Minibinder recognition of a bacterial DUF5615 domain-containing protein

The binder covered an exposed strand edge on a bacterial DUF5615 domain-containing protein, along with an adjoining acidic turn and part of a nearby helix. The target sequence may represent one domain of the protein.

Target: MKFLIDECLHTSLVAVAQDHGHDCFHINWLGLSGETDWDLMPRIVAEDFTFVTNNARDFRKLYAKEALHAGLVIIVPQVLPALQRELFLATLDELANRNDLVNEVIEMTIEDGEAILTRYALPE

Starting binder, 67 residues: QDYYYIRVMLGGKSVEVEFTKEDVKNPEAYQKIKERLERLANSDDPRIRRLGKKALRALERRAKRLQ

A model of the two together, with the target as the first chain:
Amino acid sequence: MKFLIDECLHTSLVAVAQDHGHDCFHINWLGLSGETDWDLMPRIVAEDFTFVTNNARDFRKLYAKEALHAGLVIIVPQVLPALQRELFLATLDELANRNDLVNEVIEMTIEDGEAILTRYALPE
Amino acid sequence: QDYYYIRVMLGGKSVEVEFTKEDVKNPEAYQKIKERLERLANSDDPRIRRLGKKALRALERRAKRLQ
Repeated sequence: MKFLIDECLHTSLVAVAQDHGHDCFHINWLGLSGETDWDLMPRIVAEDFTFVTNNARDFRKLYAKEALHAGLVIIVPQVLPALQRELFLATLDELANRNDLVNEVIEMTIEDGEAILTRYALPE
Repeated sequence: QDYYYIRVMLGGKSVEVEFTKEDVKNPEAYQKIKERLERLANSDDPRIRRLGKKALRALERRAKRLQ
């Protein structure tokens, strides 16, 4: 798969994806830092990125209007890079067991030390 | 497809549930899903018990948004 990691997530997620046989880029490395979400979406869709973000509210709204996309991954905000990597690893394990993420979302949260993965279609 | 898949994970163990909007809106179907998770939430294995309780809460939160 080809991942694009949002600005607010740690660059170390790139190595995690690459170690598992995926292409992965960080938004800072493509010179896309500071782009509005609205301006970023056409690039994400046109280049078939699977987008990884902690901004659930804004990107769920944008992806709800997108007829065809390569998937959205939402990682809980305000967690340190080590936990970001753990949650992203759990996402990659899910993707290894199932089809690609076309028109789907994976949300990763943690409650009392327990990781919770939720997967669903968007748009519905 | 309008399905939802939830997996709760701790220490190499997991509990999973999969359901549709139709499952949530059908009281008999929803009760069967809940009963399965309730059995796990009463497991003798403390890790499965914790995961079962968490999965049941996650199911209930998602189901509330679908009603």

In the starting model, the binder's first strand paired with the target backbone at A115, L117 and R119, while its third helix presented basic side chains to target E107, E111, D112 and E114. All structures and outcomes were computed, not measured, with effects judged by comparing predicted interfaces. Each round mutated the running best, initially the starting binder.

1. R62M, in the binder's third helix, was predicted to be strongly deleterious. Arginine had formed a salt bridge with target E107, which neutral methionine could not replace. The variant had no reliable docked arrangement, so the lost charge pair was only a plausible cause.

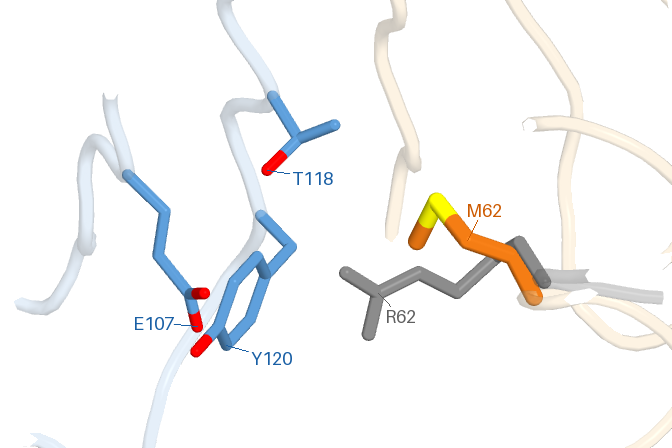
R62M near target E107, T118 and Y120, with the old side chain gray, the new one orange and target residues blue. The close-ups each come from a single predicted structure, whose polar contacts are dashed; a bond that most other predictions lack is treated as absent in the text.

2. With Y5W in the first strand, the modelled interface deteriorated sharply. Tyrosine had rested against target L117 and R119 and shared a backbone hydrogen bond with R119. The model could not place the variant with confidence; perhaps the larger indole fitted poorly there.

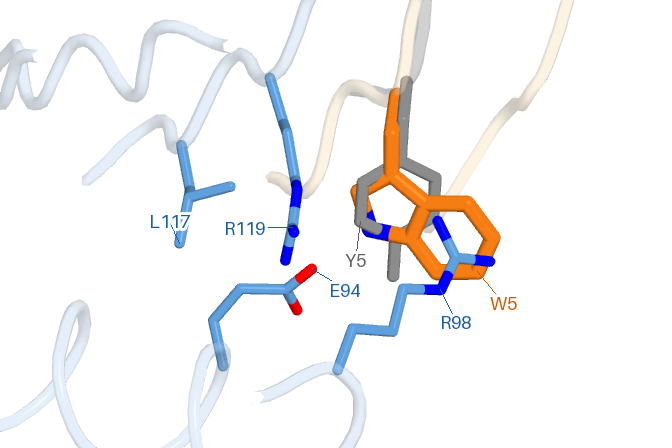
Y5W beside target E94, R98, L117 and R119.

3. R7Y and K54V together greatly underperformed in silico, leaving the binding mode uncertain. Binder R7, in the first strand, had paired with target E94, and K54, in the third helix, with E111, D112 and E114. Both positive charges were removed at once, so neither mutation could be blamed individually.

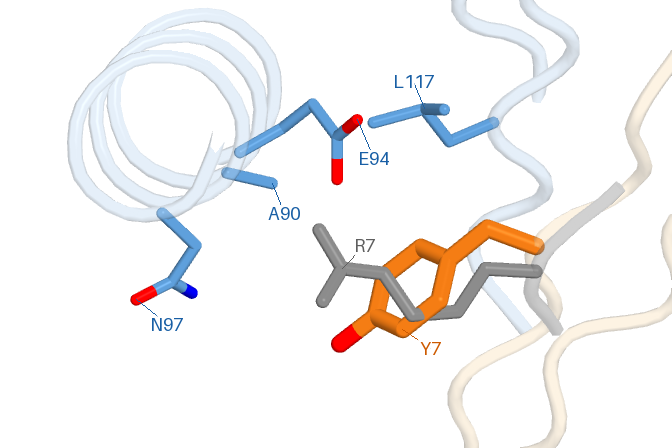
R7Y laid onto the earlier design's pose, with target A90, E94, N97 and L117.

4. Predicted affinity was lower with K54H alone. Histidine hydrogen-bonded to target E111 and touched I116, but lacked lysine's salt bridges and its packing against E114. The binder also shifted, pulling its Y4 from target Y120 and its Y5 from L117. The short, rigid ring may have suited this site less than a flexible chain.

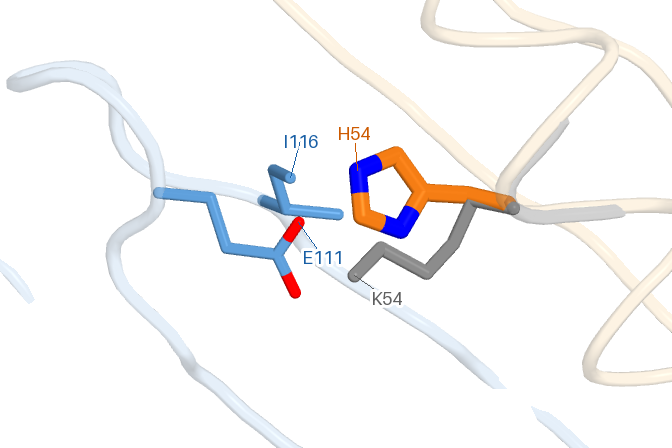
K54H with target E111 and I116, the old binder laid onto the new pose.

5. Combining V8T and R62E was predicted to be highly deleterious, and no dependable complex emerged. Binder V8, in the first strand, had lain against target I116. Threonine brought a hydroxyl to that nonpolar contact, while glutamate at 62 replaced attraction to target E107 with potential repulsion. Either could have contributed.

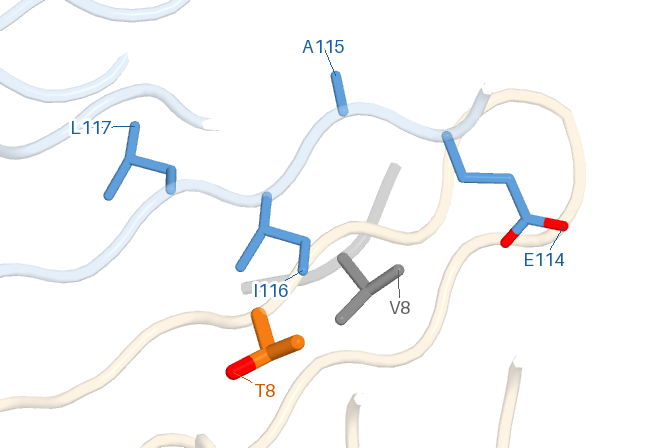
V8T alongside target E114, A115, I116 and L117.

6. L10M with L51Y left predicted affinity far lower. The two leucines, in the first strand and third helix respectively, had both leaned on target E114. Longer methionine and bulkier tyrosine may have disturbed that fit, but the uncertain model could not distinguish their effects.

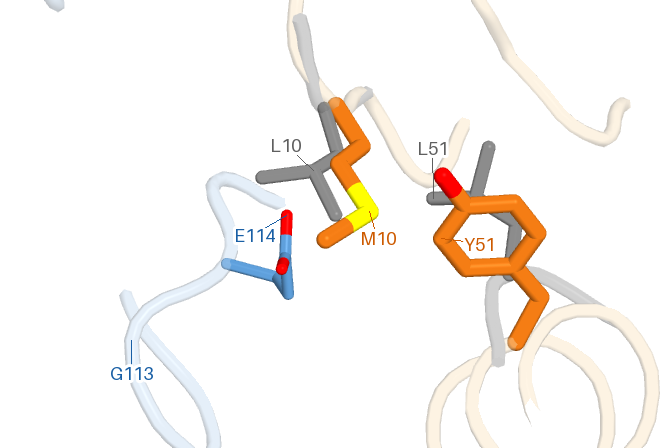
L10M and L51Y near target G113 and E114.

7. D2N, in the binder's N-terminal loop, outperformed the starting design in silico and became the running best. Neither residue touched the target consistently, so the contacts did not explain the gain. Removing a negative charge near an acidic surface was one possible reason.

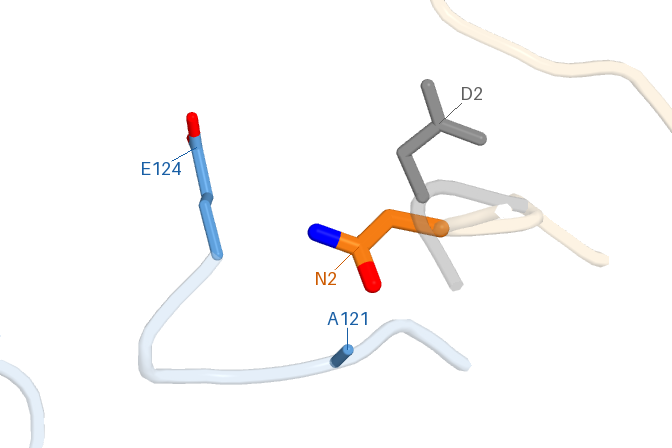
D2N with target A121 and E124.

8. The modelled interface deteriorated with M9S in the first strand. Serine kept the backbone hydrogen bond to target A115 but gave up methionine's packing on A115 and L117. Binder R7 picked up contact with L117, which apparently did not compensate for the missing nonpolar side chain.

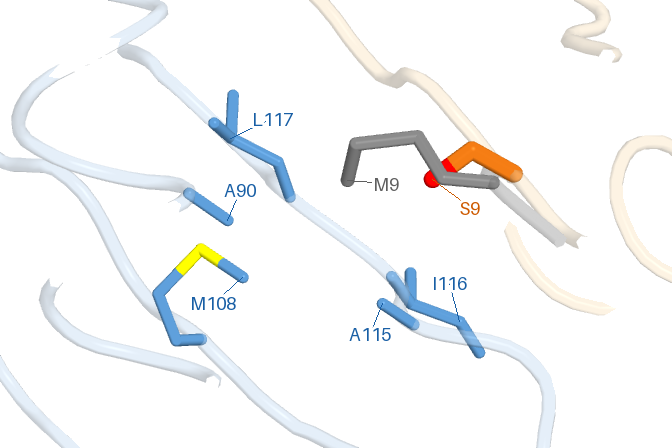
M9S among target A90, M108, A115, I116 and L117.

9. M9N at the same position underperformed severely in silico, with no trustworthy placement on the target. Like serine, asparagine was shorter and more polar than methionine. The two results suggested that the surface at target A115 and L117 favored hydrophobic cover.

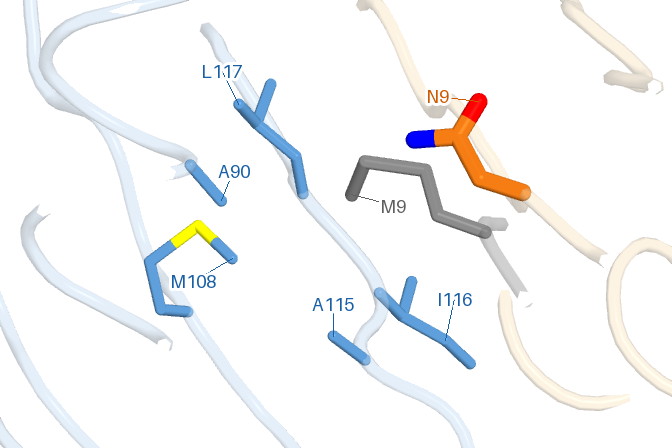
M9N among target A90, M108, A115, I116 and L117.

10. R7F gave much lower predicted affinity and no well-defined complex. Phenylalanine could in principle preserve the backbone hydrogen bond to target L117, but not the salt bridge to E94. This single mutation pointed to the importance of arginine's side chain.

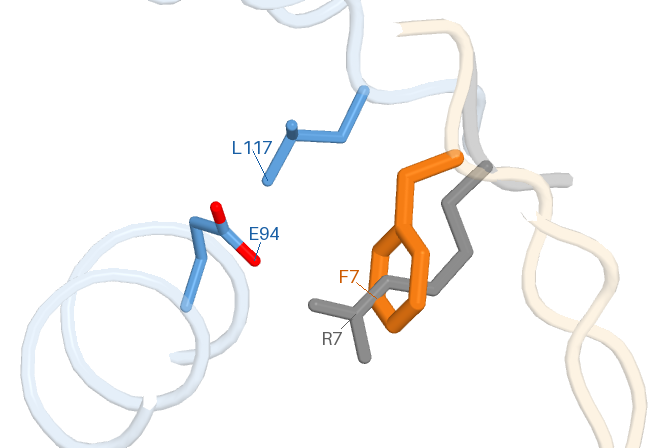
R7F next to target E94 and L117.

11. Under R7K and K54F, the modelled interface deteriorated greatly and the docking became unreliable. Lysine at 7 kept a positive charge for target E94, though with less reach, while phenylalanine at 54 put a nonpolar ring beside the acidic turn. Whether lysine alone could replace arginine remained unresolved.

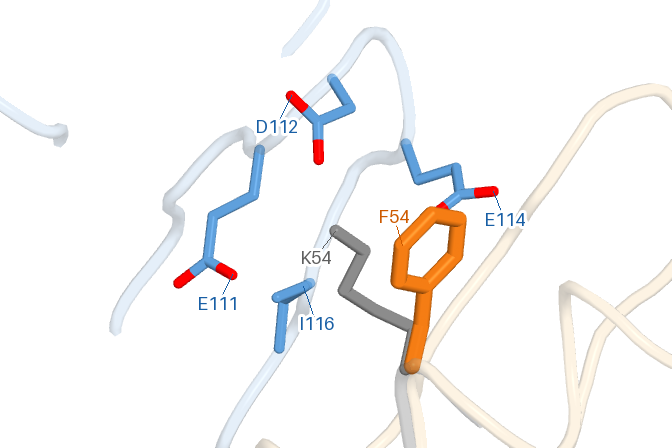
K54F laid onto the earlier design's pose, with target E111, D112, E114 and I116.

12. K54Q was predicted to be strongly beneficial and joined D2N in the running best. Glutamine traded lysine's salt bridges for hydrogen bonds to target E114 and the backbone of E111, while still packing on E114 and I116. Binder R57 gained a salt bridge to target D112, and binder R61 lost its bridge to E111. Position 54 thus needed no charge; a flexible amide seemed to fit the turn better than either lysine or histidine.

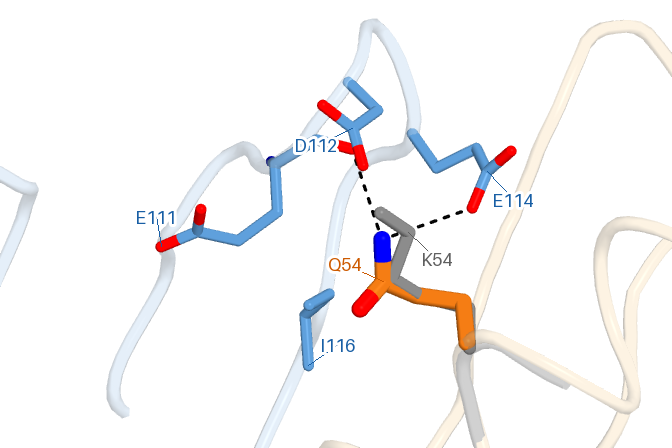
K54Q with target E111, D112, E114 and I116.

13. E16D, in the binder's second strand, was predicted to be neutral and was not retained. Both acidic residues lacked a persistent target contact. A hydrogen bond between binder Y3 and target E104 disappeared at no evident cost.

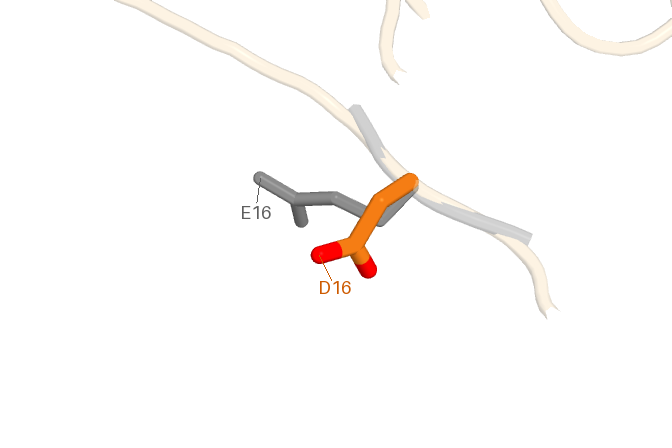
E16D, with no target residue close enough to be drawn.

14. L10F left predicted affinity essentially unchanged, so leucine stayed. Phenylalanine lay against target E114 as leucine had, while binder L51 lost its contact with that residue. The site appeared to accommodate a ring without rewarding it.

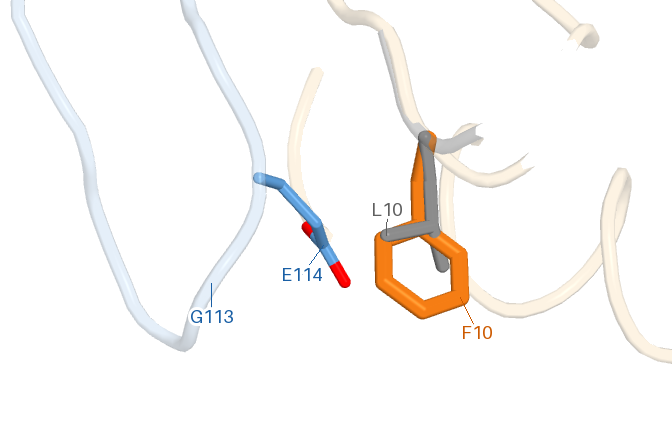
L10F beside target G113 and E114.

15. R7I fell far short of the running best in silico. Isoleucine kept the backbone hydrogen bond to target L117 and packed against it, but the E94 salt bridge was gone. Binder Y5 also exchanged its contact with L117 for one with E94. As with phenylalanine, hydrophobic bulk seemed a poor substitute for the charge pair.

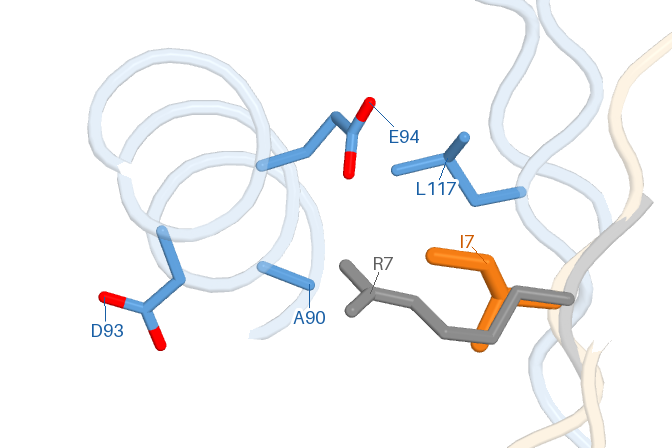
R7I with target A90, D93, E94 and L117.

16. V8T, now on its own, was predicted to be severely deleterious, and the binder's position could not be established. Because threonine nearly matches valine in shape, the likely cause was its polarity at the former contact with target I116.

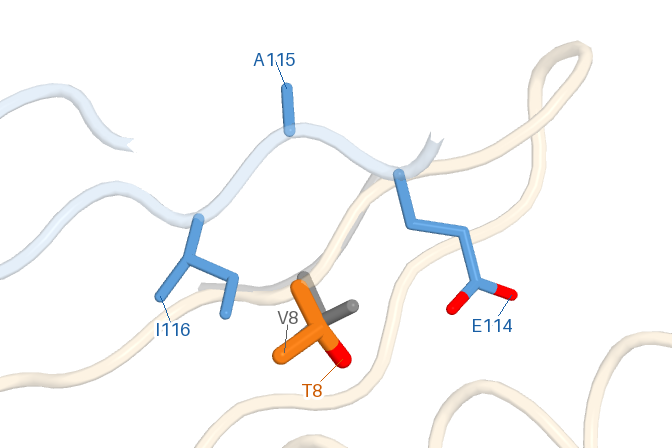
V8T alongside target E114, A115 and I116.

17. With L10K and R62M, the modelled interface improved, and both entered the running best. Lysine extended leucine's packing on target E114 to G113, bringing positive charge near the acidic turn. Methionine gave up the E107 salt bridge and settled on target T118, while binder R65 took over E107 and hydrogen-bonded to Y120. Binder Y4 also gained a hydrogen bond to target E124, although binder R50 lost some contacts with the turn. R65 may explain why R62M was tolerated here, unlike in round 1, but the background differed and neither mutation could be credited separately.

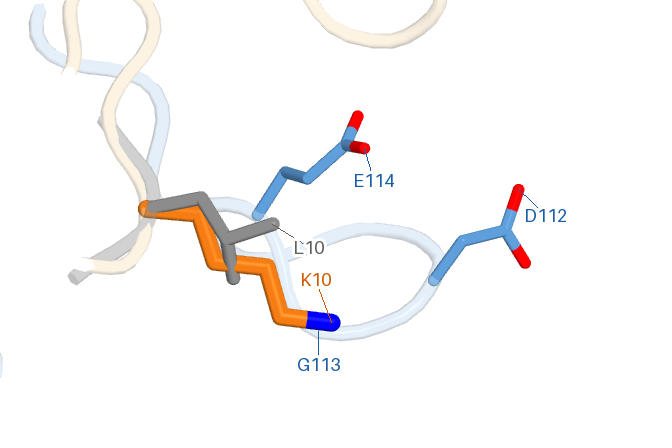
L10K near target D112, G113 and E114.

18. Y5V lowered predicted affinity and was discarded. Valine preserved the backbone hydrogen bond to target R119 but lost tyrosine's packing on L117 and R119. Binder E18 gained a salt bridge to target R98, while binder R7 came close to that same positive charge. Taken with Y5W, the result suggested that tyrosine's size suited this site.

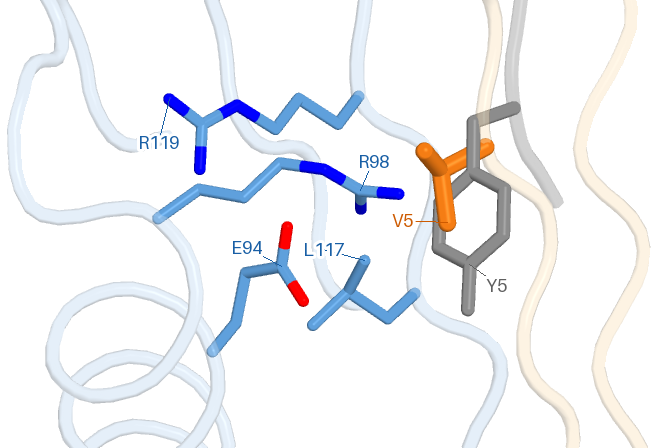
Y5V beside target E94, R98, L117 and R119.

The best design overall came from round 17 and carried D2N, L10K, K54Q and R62M. It far outperformed the starting binder in silico, with a confidently predicted interface.

Final binder: QNYYYIRVMKGGKSVEVEFTKEDVKNPEAYQKIKERLERLANSDDPRIRRLGKQALRALERMAKRLQ

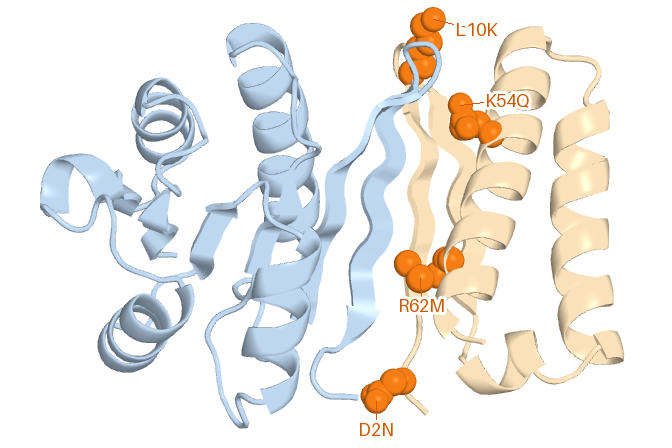
The final complex, with the target pale blue, the binder pale orange and side chains that differ from the start as orange spheres.

The predictions favored a binder strand paired with target A115, L117 and R119 and supported by well-matched side chains. These were tyrosine at 5 over target L117 and R119, arginine at 7 reaching E94, nonpolar valine at 8 against I116, and methionine at 9 over A115. At the acidic turn, they favored glutamine at binder position 54, hydrogen-bonding to target E111 and E114, with binder R50 and R57 supplying salt bridges. Position 10 was more permissive, accepting leucine, phenylalanine or, alongside M62, lysine. Neutral asparagine was preferred to aspartate at 2.

The changes to avoid, according to the predictions, were short polar residues at binder positions 8 and 9, hydrophobic replacements at 7, tryptophan or valine at 5, and histidine at 54. Removing arginine at 62 was tolerated only in a design where another arginine engaged target E107.